A nanobody against a Streptomyces DUF6233 domain-containing protein

We start with a nanobody modelled against a DUF6233 domain-containing protein from Streptomyces, where it lies across a short strand, some loops and a helix.

Here is the target: MTPARAASRPRGRRCWRRTGRWRWLRWQLGQVQKRIRDLEEQERAALRWKIQPKTPTSAALLHRGDCGLYQAQIGFIDQDYALVAVTMPDIELCEACRPDIGLGQE

And here is the starting binder: QVQLQESGGGLVQAGGSLRLSCAASRSLSGPGFLNWYRQPPGMQRELVATITGDGGTNYADSVKGRFTISRDRARNTVYLQMNSLKPEDTGVYYCNAEEFDIGDRGIYDYWGQGTQVTVSS

Backbone model:
Amino acid sequence: MTPARAASRPRGRRCWRRTGRWRWLRWQLGQVQKRIRDLEEQERAALRWKIQPKTPTSAALLHRGDCGLYQAQIGFIDQDYALVAVTMPDIELCEACRPDIGLGQE
Amino acid sequence: QVQLQESGGGLVQAGGSLRLSCAASRSLSGPGFLNWYRQPPGMQRELVATITGDGGTNYADSVKGRFTISRDRARNTVYLQMNSLKPEDTGVYYCNAEEFDIGDRGIYDYWGQGTQVTVSS
């Protein structure tokens, strides 16, 4: 006589298991979102220029956005600003990345 | 044409914290560099931290992990949060703005008057 239903399976342990699965999925989404942001930053850097600010003892320097010698990710400017920057006497051009080469090319 | 006003300096014991503020009279053109410099006693002025209009930051190696530069865009104010202060952090802290003005074809420097930070043992 075993209409004895095993209504014996409350899913308490499944509850924490489902919570663990959602934490794992949330973590994966975060990793993908970070990758997207990193790629977008790299793309913007490659398509832009940046100005290394002057100091009391040195002039400002114009670099390509992906310059290997000046890797700080600050001071980005677009092409319109860069075209003016190369004409300004107070801004020097980085000799390593030659930011003036290719300016104005579409 | 930009007025900079620092505040928040003072005397603090080693390991303590201070928050410096720099209020700018307007927003800056171009990248809009806002810098904190410091001048230790008997030494030359040195760059501590930079923030730009797009939120990029950069720090001197001696302060990385201890100092944080931030901004309040609505109030044209830049902050330097200084934690885990050491006696070697003692000096006059200056706010500096560097404006790249494409319309004027000029780079303009603006300096505050400085605020003293003294870290005692």

Numbering runs sequentially along each chain, with no antibody scheme. In the binder's CDR3, F100 sits among the target's I51, Y81, A85, M88 and I91, with binder residues I102, R105 and I107 lining the same hydrophobic patch. The binder's E98 hydrogen-bonds to the backbone of target K54, and its D109 forms a salt bridge with that lysine. From CDR1, F33 rests on the target's I51, P53 and G75, while CDR2 covers target I74.

All the structures and changes in binding here are computed predictions, with nothing measured. Each variant is built on the best design so far, which I call the parent.

We begin with R105→Y. As long as this mutation is included, the binder is predicted to underperform the parent. The arginine lies against target V84 and hydrogen-bonds to T87, whereas the tyrosine variant cannot be placed reliably. A rigid ring may be a poor substitute for a flexible chain with a polar tip. We keep the arginine.

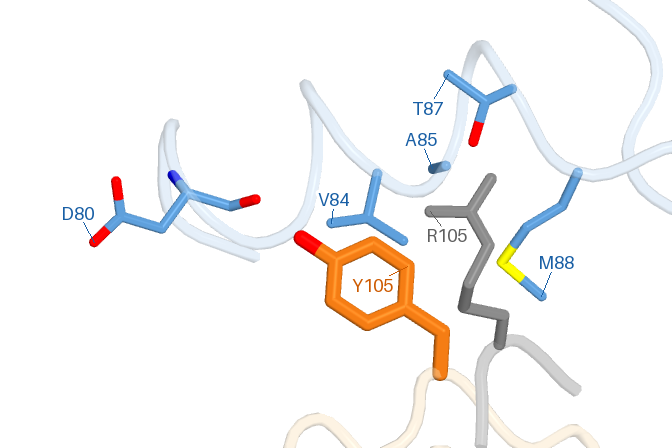
R105→Y is laid onto the parent's pose near target V84, T87 and M88, with the old side chain gray, the new one orange and target residues blue. Here and below, any dashes link polar atoms that lie close in one sampled model; only those that persist from model to model count as bonds in the text.

When introduced into this binder, F100→Y improves predicted binding. The ring keeps the target's I51 and I91, gives up Y81, A85 and M88, and picks up A60. Elsewhere, binder P31 gains target I51 and binder R105 gains target M88, while the framework's Y37 loses target P56. Tyrosine preserves the aromatic surface and adds a hydroxyl, which may favor a different seating in the patch. This variant becomes the parent.

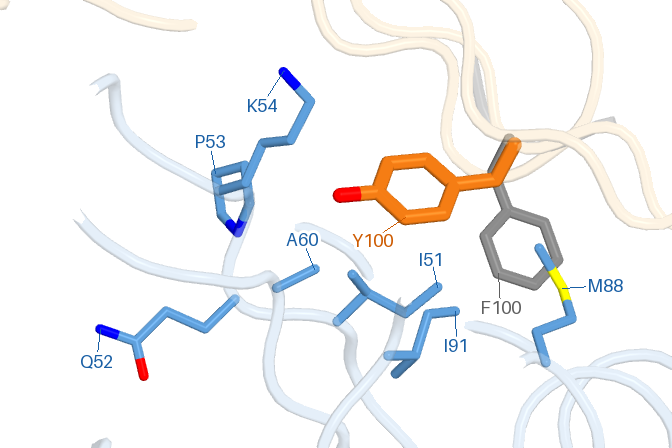
F100→Y is shown among target I51, K54, A60, M88 and I91.

Now G30→D, T57→I and E98→F on this target: a large predicted impairment. In the parent, G30 makes a backbone hydrogen bond to target Y81, T57 grazes target I74, and E98 bonds to the backbone of target K54. The variant has no dependable pose. A phenylalanine side chain cannot make that last bond, a plausible cost, although any of the mutations could be responsible. None is kept.

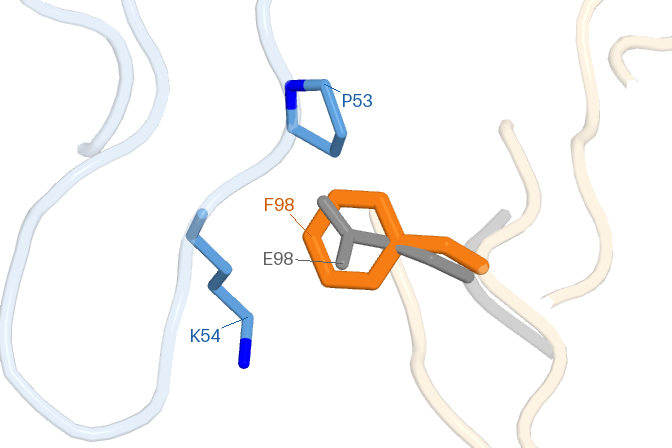
E98→F is laid onto the parent's pose beside target P53 and K54.

The variant with S29→D, F33→R and G56→S is expected to bind far worse. The binder's S29 and G56 only skim the target, but F33 covers the target's I51, P53 and G75. Putting a charge on that nonpolar surface is my main suspect, though the mutations come together and the resulting pose is uncertain. The parent stays.

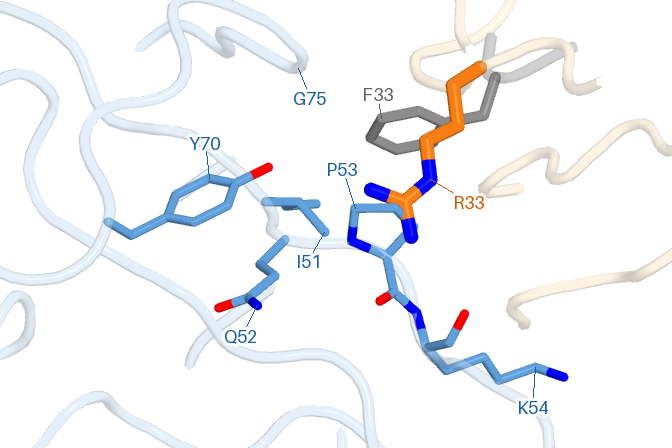
F33→R is laid onto the parent's pose near target I51, P53 and G75.

Once Y100→H is in place, the binder is predicted to hold the target far more loosely. Tyrosine fits among the target's I51, A60 and I91, and with histidine no convincing arrangement emerges. Since phenylalanine also serves here, I infer that the patch needs a ring larger and more hydrophobic than histidine's. We stay with tyrosine.

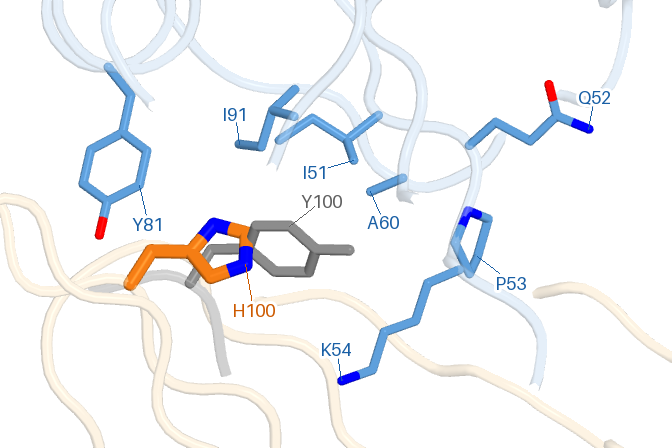
Y100→H is shown with target I51, A60, Y81 and I91.

As long as I102→P and G106→S are included, the binder is expected to fall far short of the parent. The binder's I102 leans on Y81 and V84 of the target helix, and its G106 just brushes target M88. We cannot tell where the variant sits. Adding a proline and removing a glycine both restrict the backbone, so the pair may distort CDR3. Both are dropped.

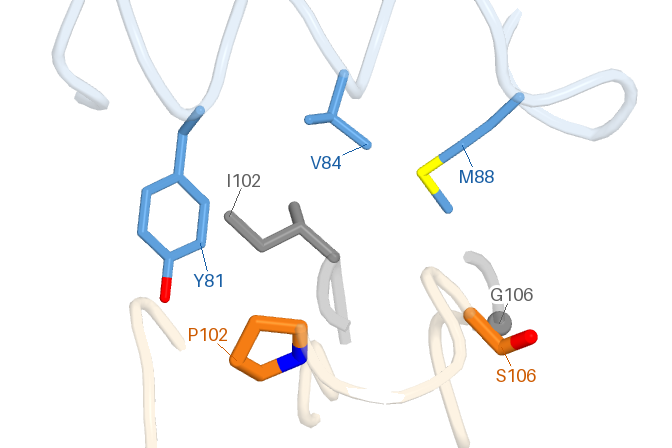
I102→P and G106→S are laid onto the parent's pose by target Y81, V84 and M88.

When introduced together, R105→I and G106→D severely impair predicted binding. The parent's R105 stretches over target V84 and M88, with G106 at the edge of that methionine, and the variant finds no trustworthy placement. Isoleucine may lack the reach, or the aspartate may be unwelcome near the target's D90. Again the parent stands.

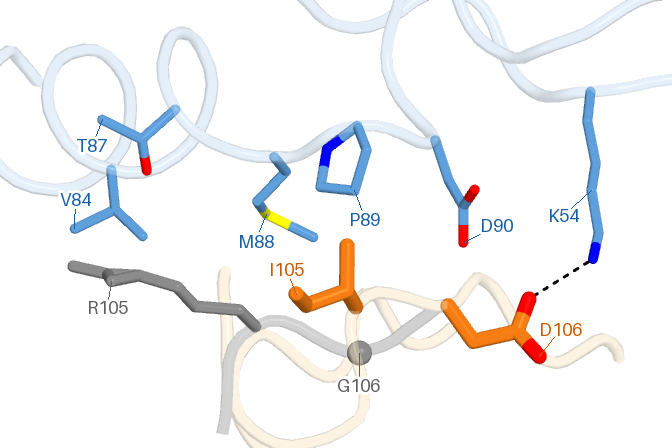
R105→I and G106→D are shown near target V84, T87, M88 and D90.

Next, G106→R alone: probably a wash for predicted binding. Arginine, like glycine, makes only glancing contact with target M88, and binder E98 loses its packing against target K54. So position 106 accepts a large side chain, and glycine does not seem essential there. The mutation is not carried forward.

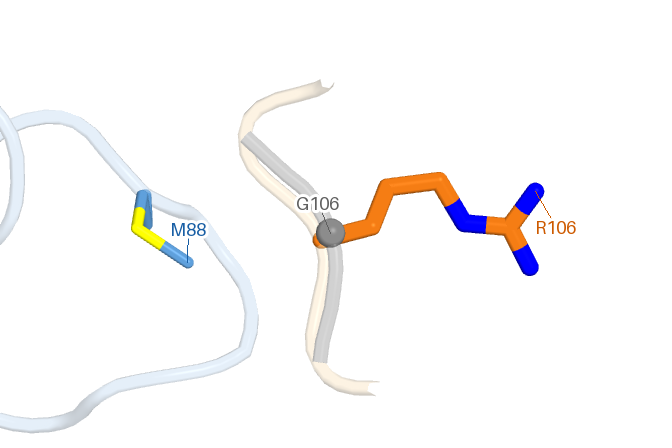
G106→R is shown beside target M88.

The variant carrying E98→W and I102→T binds far worse in the prediction, and its pose is unresolved. Tryptophan puts a bulky ring where glutamate bonds to the backbone of target K54. Threonine offers target Y81 and V84 less hydrophobic surface than isoleucine does. Either could hurt, and we keep neither.

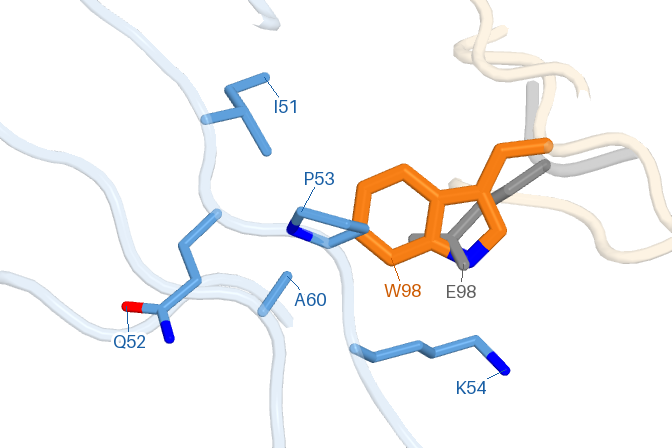
E98→W is laid onto the parent's pose near target I51, P53 and K54.

Once E98→Q and G106→N are made, the binder is predicted to grip the target more tightly. Glutamine retains the hydrogen bond to the backbone of target K54, though it no longer packs against that residue, and asparagine still only grazes target M88. Around them, binder P31 trades the target's I51 and G75 for Y81, binder Y37 regains target P56, and binder N58 meets target I74. A neutral amide can both donate and accept hydrogen bonds and is easier to bury than a carboxylate. That could explain the gain, but neither mutation is tested alone. Both enter the parent.

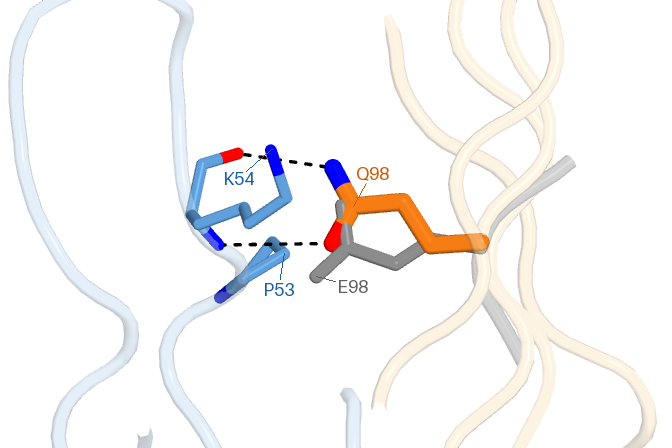
E98→Q is shown beside target P53 and K54.

As long as G30→P, P31→L and N106→M are included, predicted binding tracks the parent closely. Leucine touches the same target residues as the proline it replaces, I77 and Y81. Binder position 30 loses its faint contact with target Y81, and position 106 remains at the fringe of target M88. Little changes at the interface, and we retain the parent.

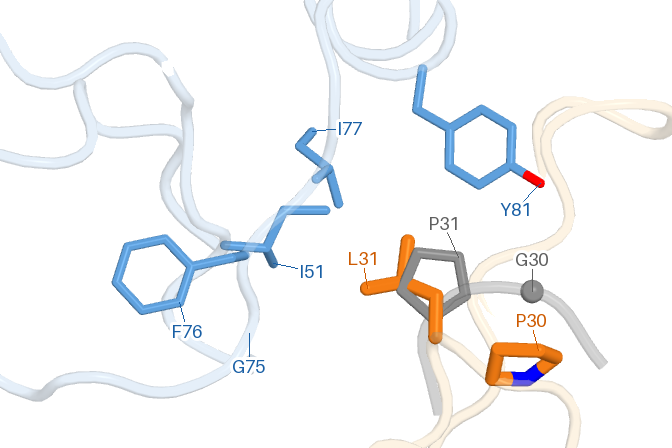
P31→L and G30→P are shown near target G75, I77 and Y81.

When introduced into this binder, I102→M improves computed binding. Methionine keeps isoleucine's contacts with target Y81 and V84 and extends to M88. Its longer, unbranched chain probably follows this hydrophobic surface more easily. That would also fit the earlier setbacks with the shorter proline and threonine, although each came with another mutation. M102 joins the parent.

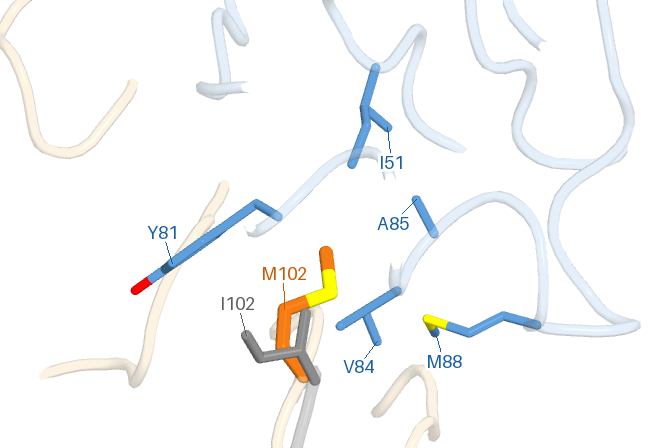
I102→M is shown against target Y81, V84 and M88.

Now G32→F, T52→D and N58→E on this target: a probable improvement, as modelled. Binder position 32 has no consistent contact before or after. In CDR2, D52 stays against target I74 and adds a hydrogen bond to the backbone of target G75, while E58 spans target A72 as well as I74. Binder F33 also gains target I74 and binder Q98 gains target P53, though Y100 loses a hydrogen bond to the target's K54 backbone. A closer fit between CDR2 and this target loop is a reasonable reading, but the credit belongs to the set. All three go forward.

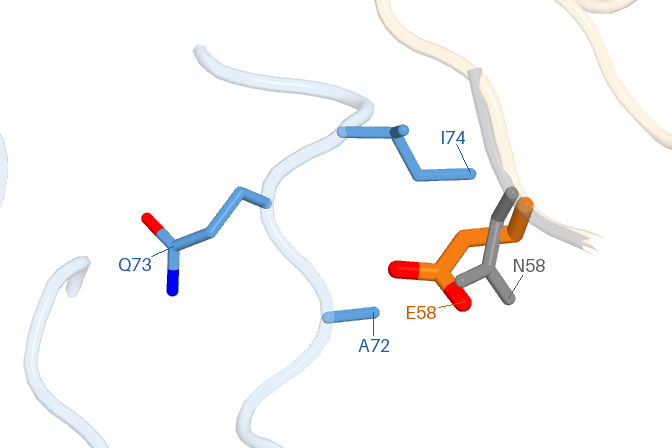
N58→E is shown beside target A72, Q73 and I74.

The F33→L variant is predicted to bind far worse. Phenylalanine bridges the target's I51, P53, I74 and G75, whereas leucine reaches only P53. Binder I107 also loses target K54, and a new salt bridge from binder D54 to target R48 evidently does not compensate. Hydrophobicity alone seems insufficient here, and the broad, flat ring is probably what matters. We keep F33.

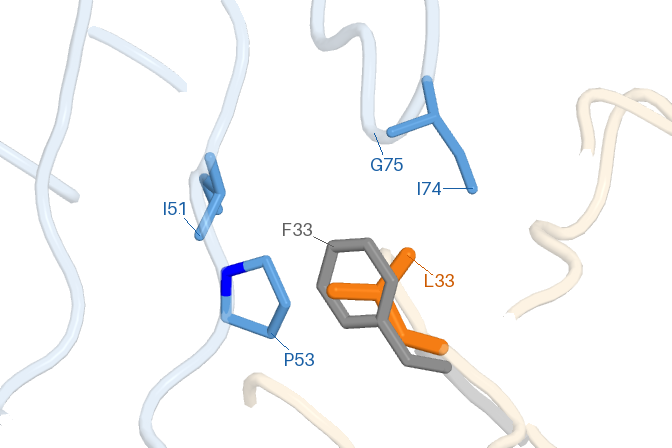
F33→L is shown among target I51, P53, I74 and G75.

Once G30→N and I107→L are in place, the binder is expected to bind much as before. Asparagine, like glycine, hardly reaches target Y81. Leucine lies against target K54 and D90, just as isoleucine does in this parent, so the two isomers appear to do the same job. The parent is unchanged.

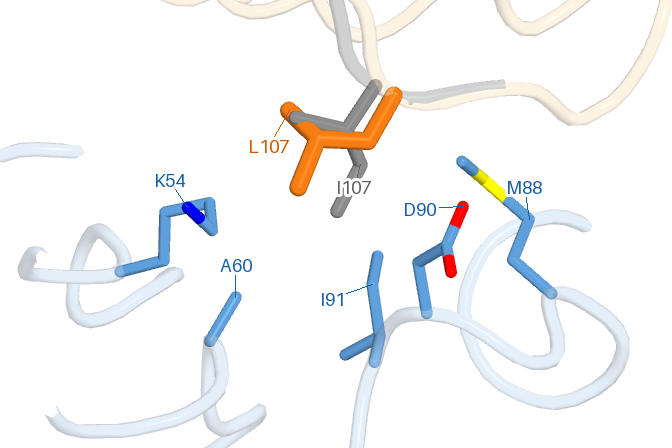
I107→L is shown near target K54, M88, D90 and I91.

As long as F33→D and Y100→N are included, the binder is predicted to lag far behind the parent. It loses one ring from the target's I51, P53, I74 and G75 and another from I51, A60 and I91, and no credible pose remains. Small polar side chains presumably cannot cover these surfaces, in line with the single mutations at both positions. Neither is kept.

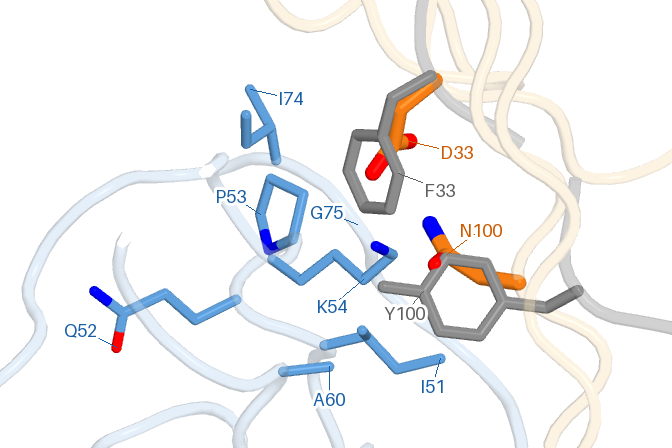
Y100→N and F33→D are laid onto the parent's pose near target I51, P53, A60 and I74.

The best design, then, carries G32→F, T52→D, N58→E, E98→Q, F100→Y, I102→M and G106→N. It is predicted to bind far better than the start, and its interface is modelled with confidence.

Here is its sequence: QVQLQESGGGLVQAGGSLRLSCAASRSLSGPFFLNWYRQPPGMQRELVATIDGDGGTEYADSVKGRFTISRDRARNTVYLQMNSLKPEDTGVYYCNAQEYDMGDRNIYDYWGQGTQVTVSS

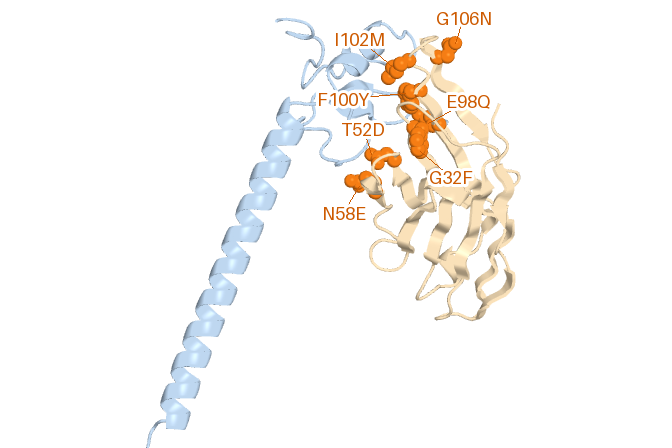
The whole final complex is shown with the target pale blue, the binder pale orange and the side chains that differ from the start as orange spheres.

So what does this target want? The predictions favor two aromatic anchors around its I51: phenylalanine at binder position 33 and tyrosine at 100. Along the target helix, they favor a flexible hydrophobic methionine at binder position 102 and retaining arginine at 105. Target K54 is held by the binder's Q98 through its backbone and by D109 through its charge, while the binder's D52 and E58 meet the loop around target I74. Remember that the support for Q98, D52 and E58 comes from combined mutations.

Binder positions 30, 31 and 106 tolerate some variety, and 107 accepts leucine. What the predictions argue against is shrinking either aromatic anchor or putting tyrosine at 105. With less certainty, because other mutations came along, they also disfavor bulky rings at 98, proline or threonine at 102, and isoleucine at 105.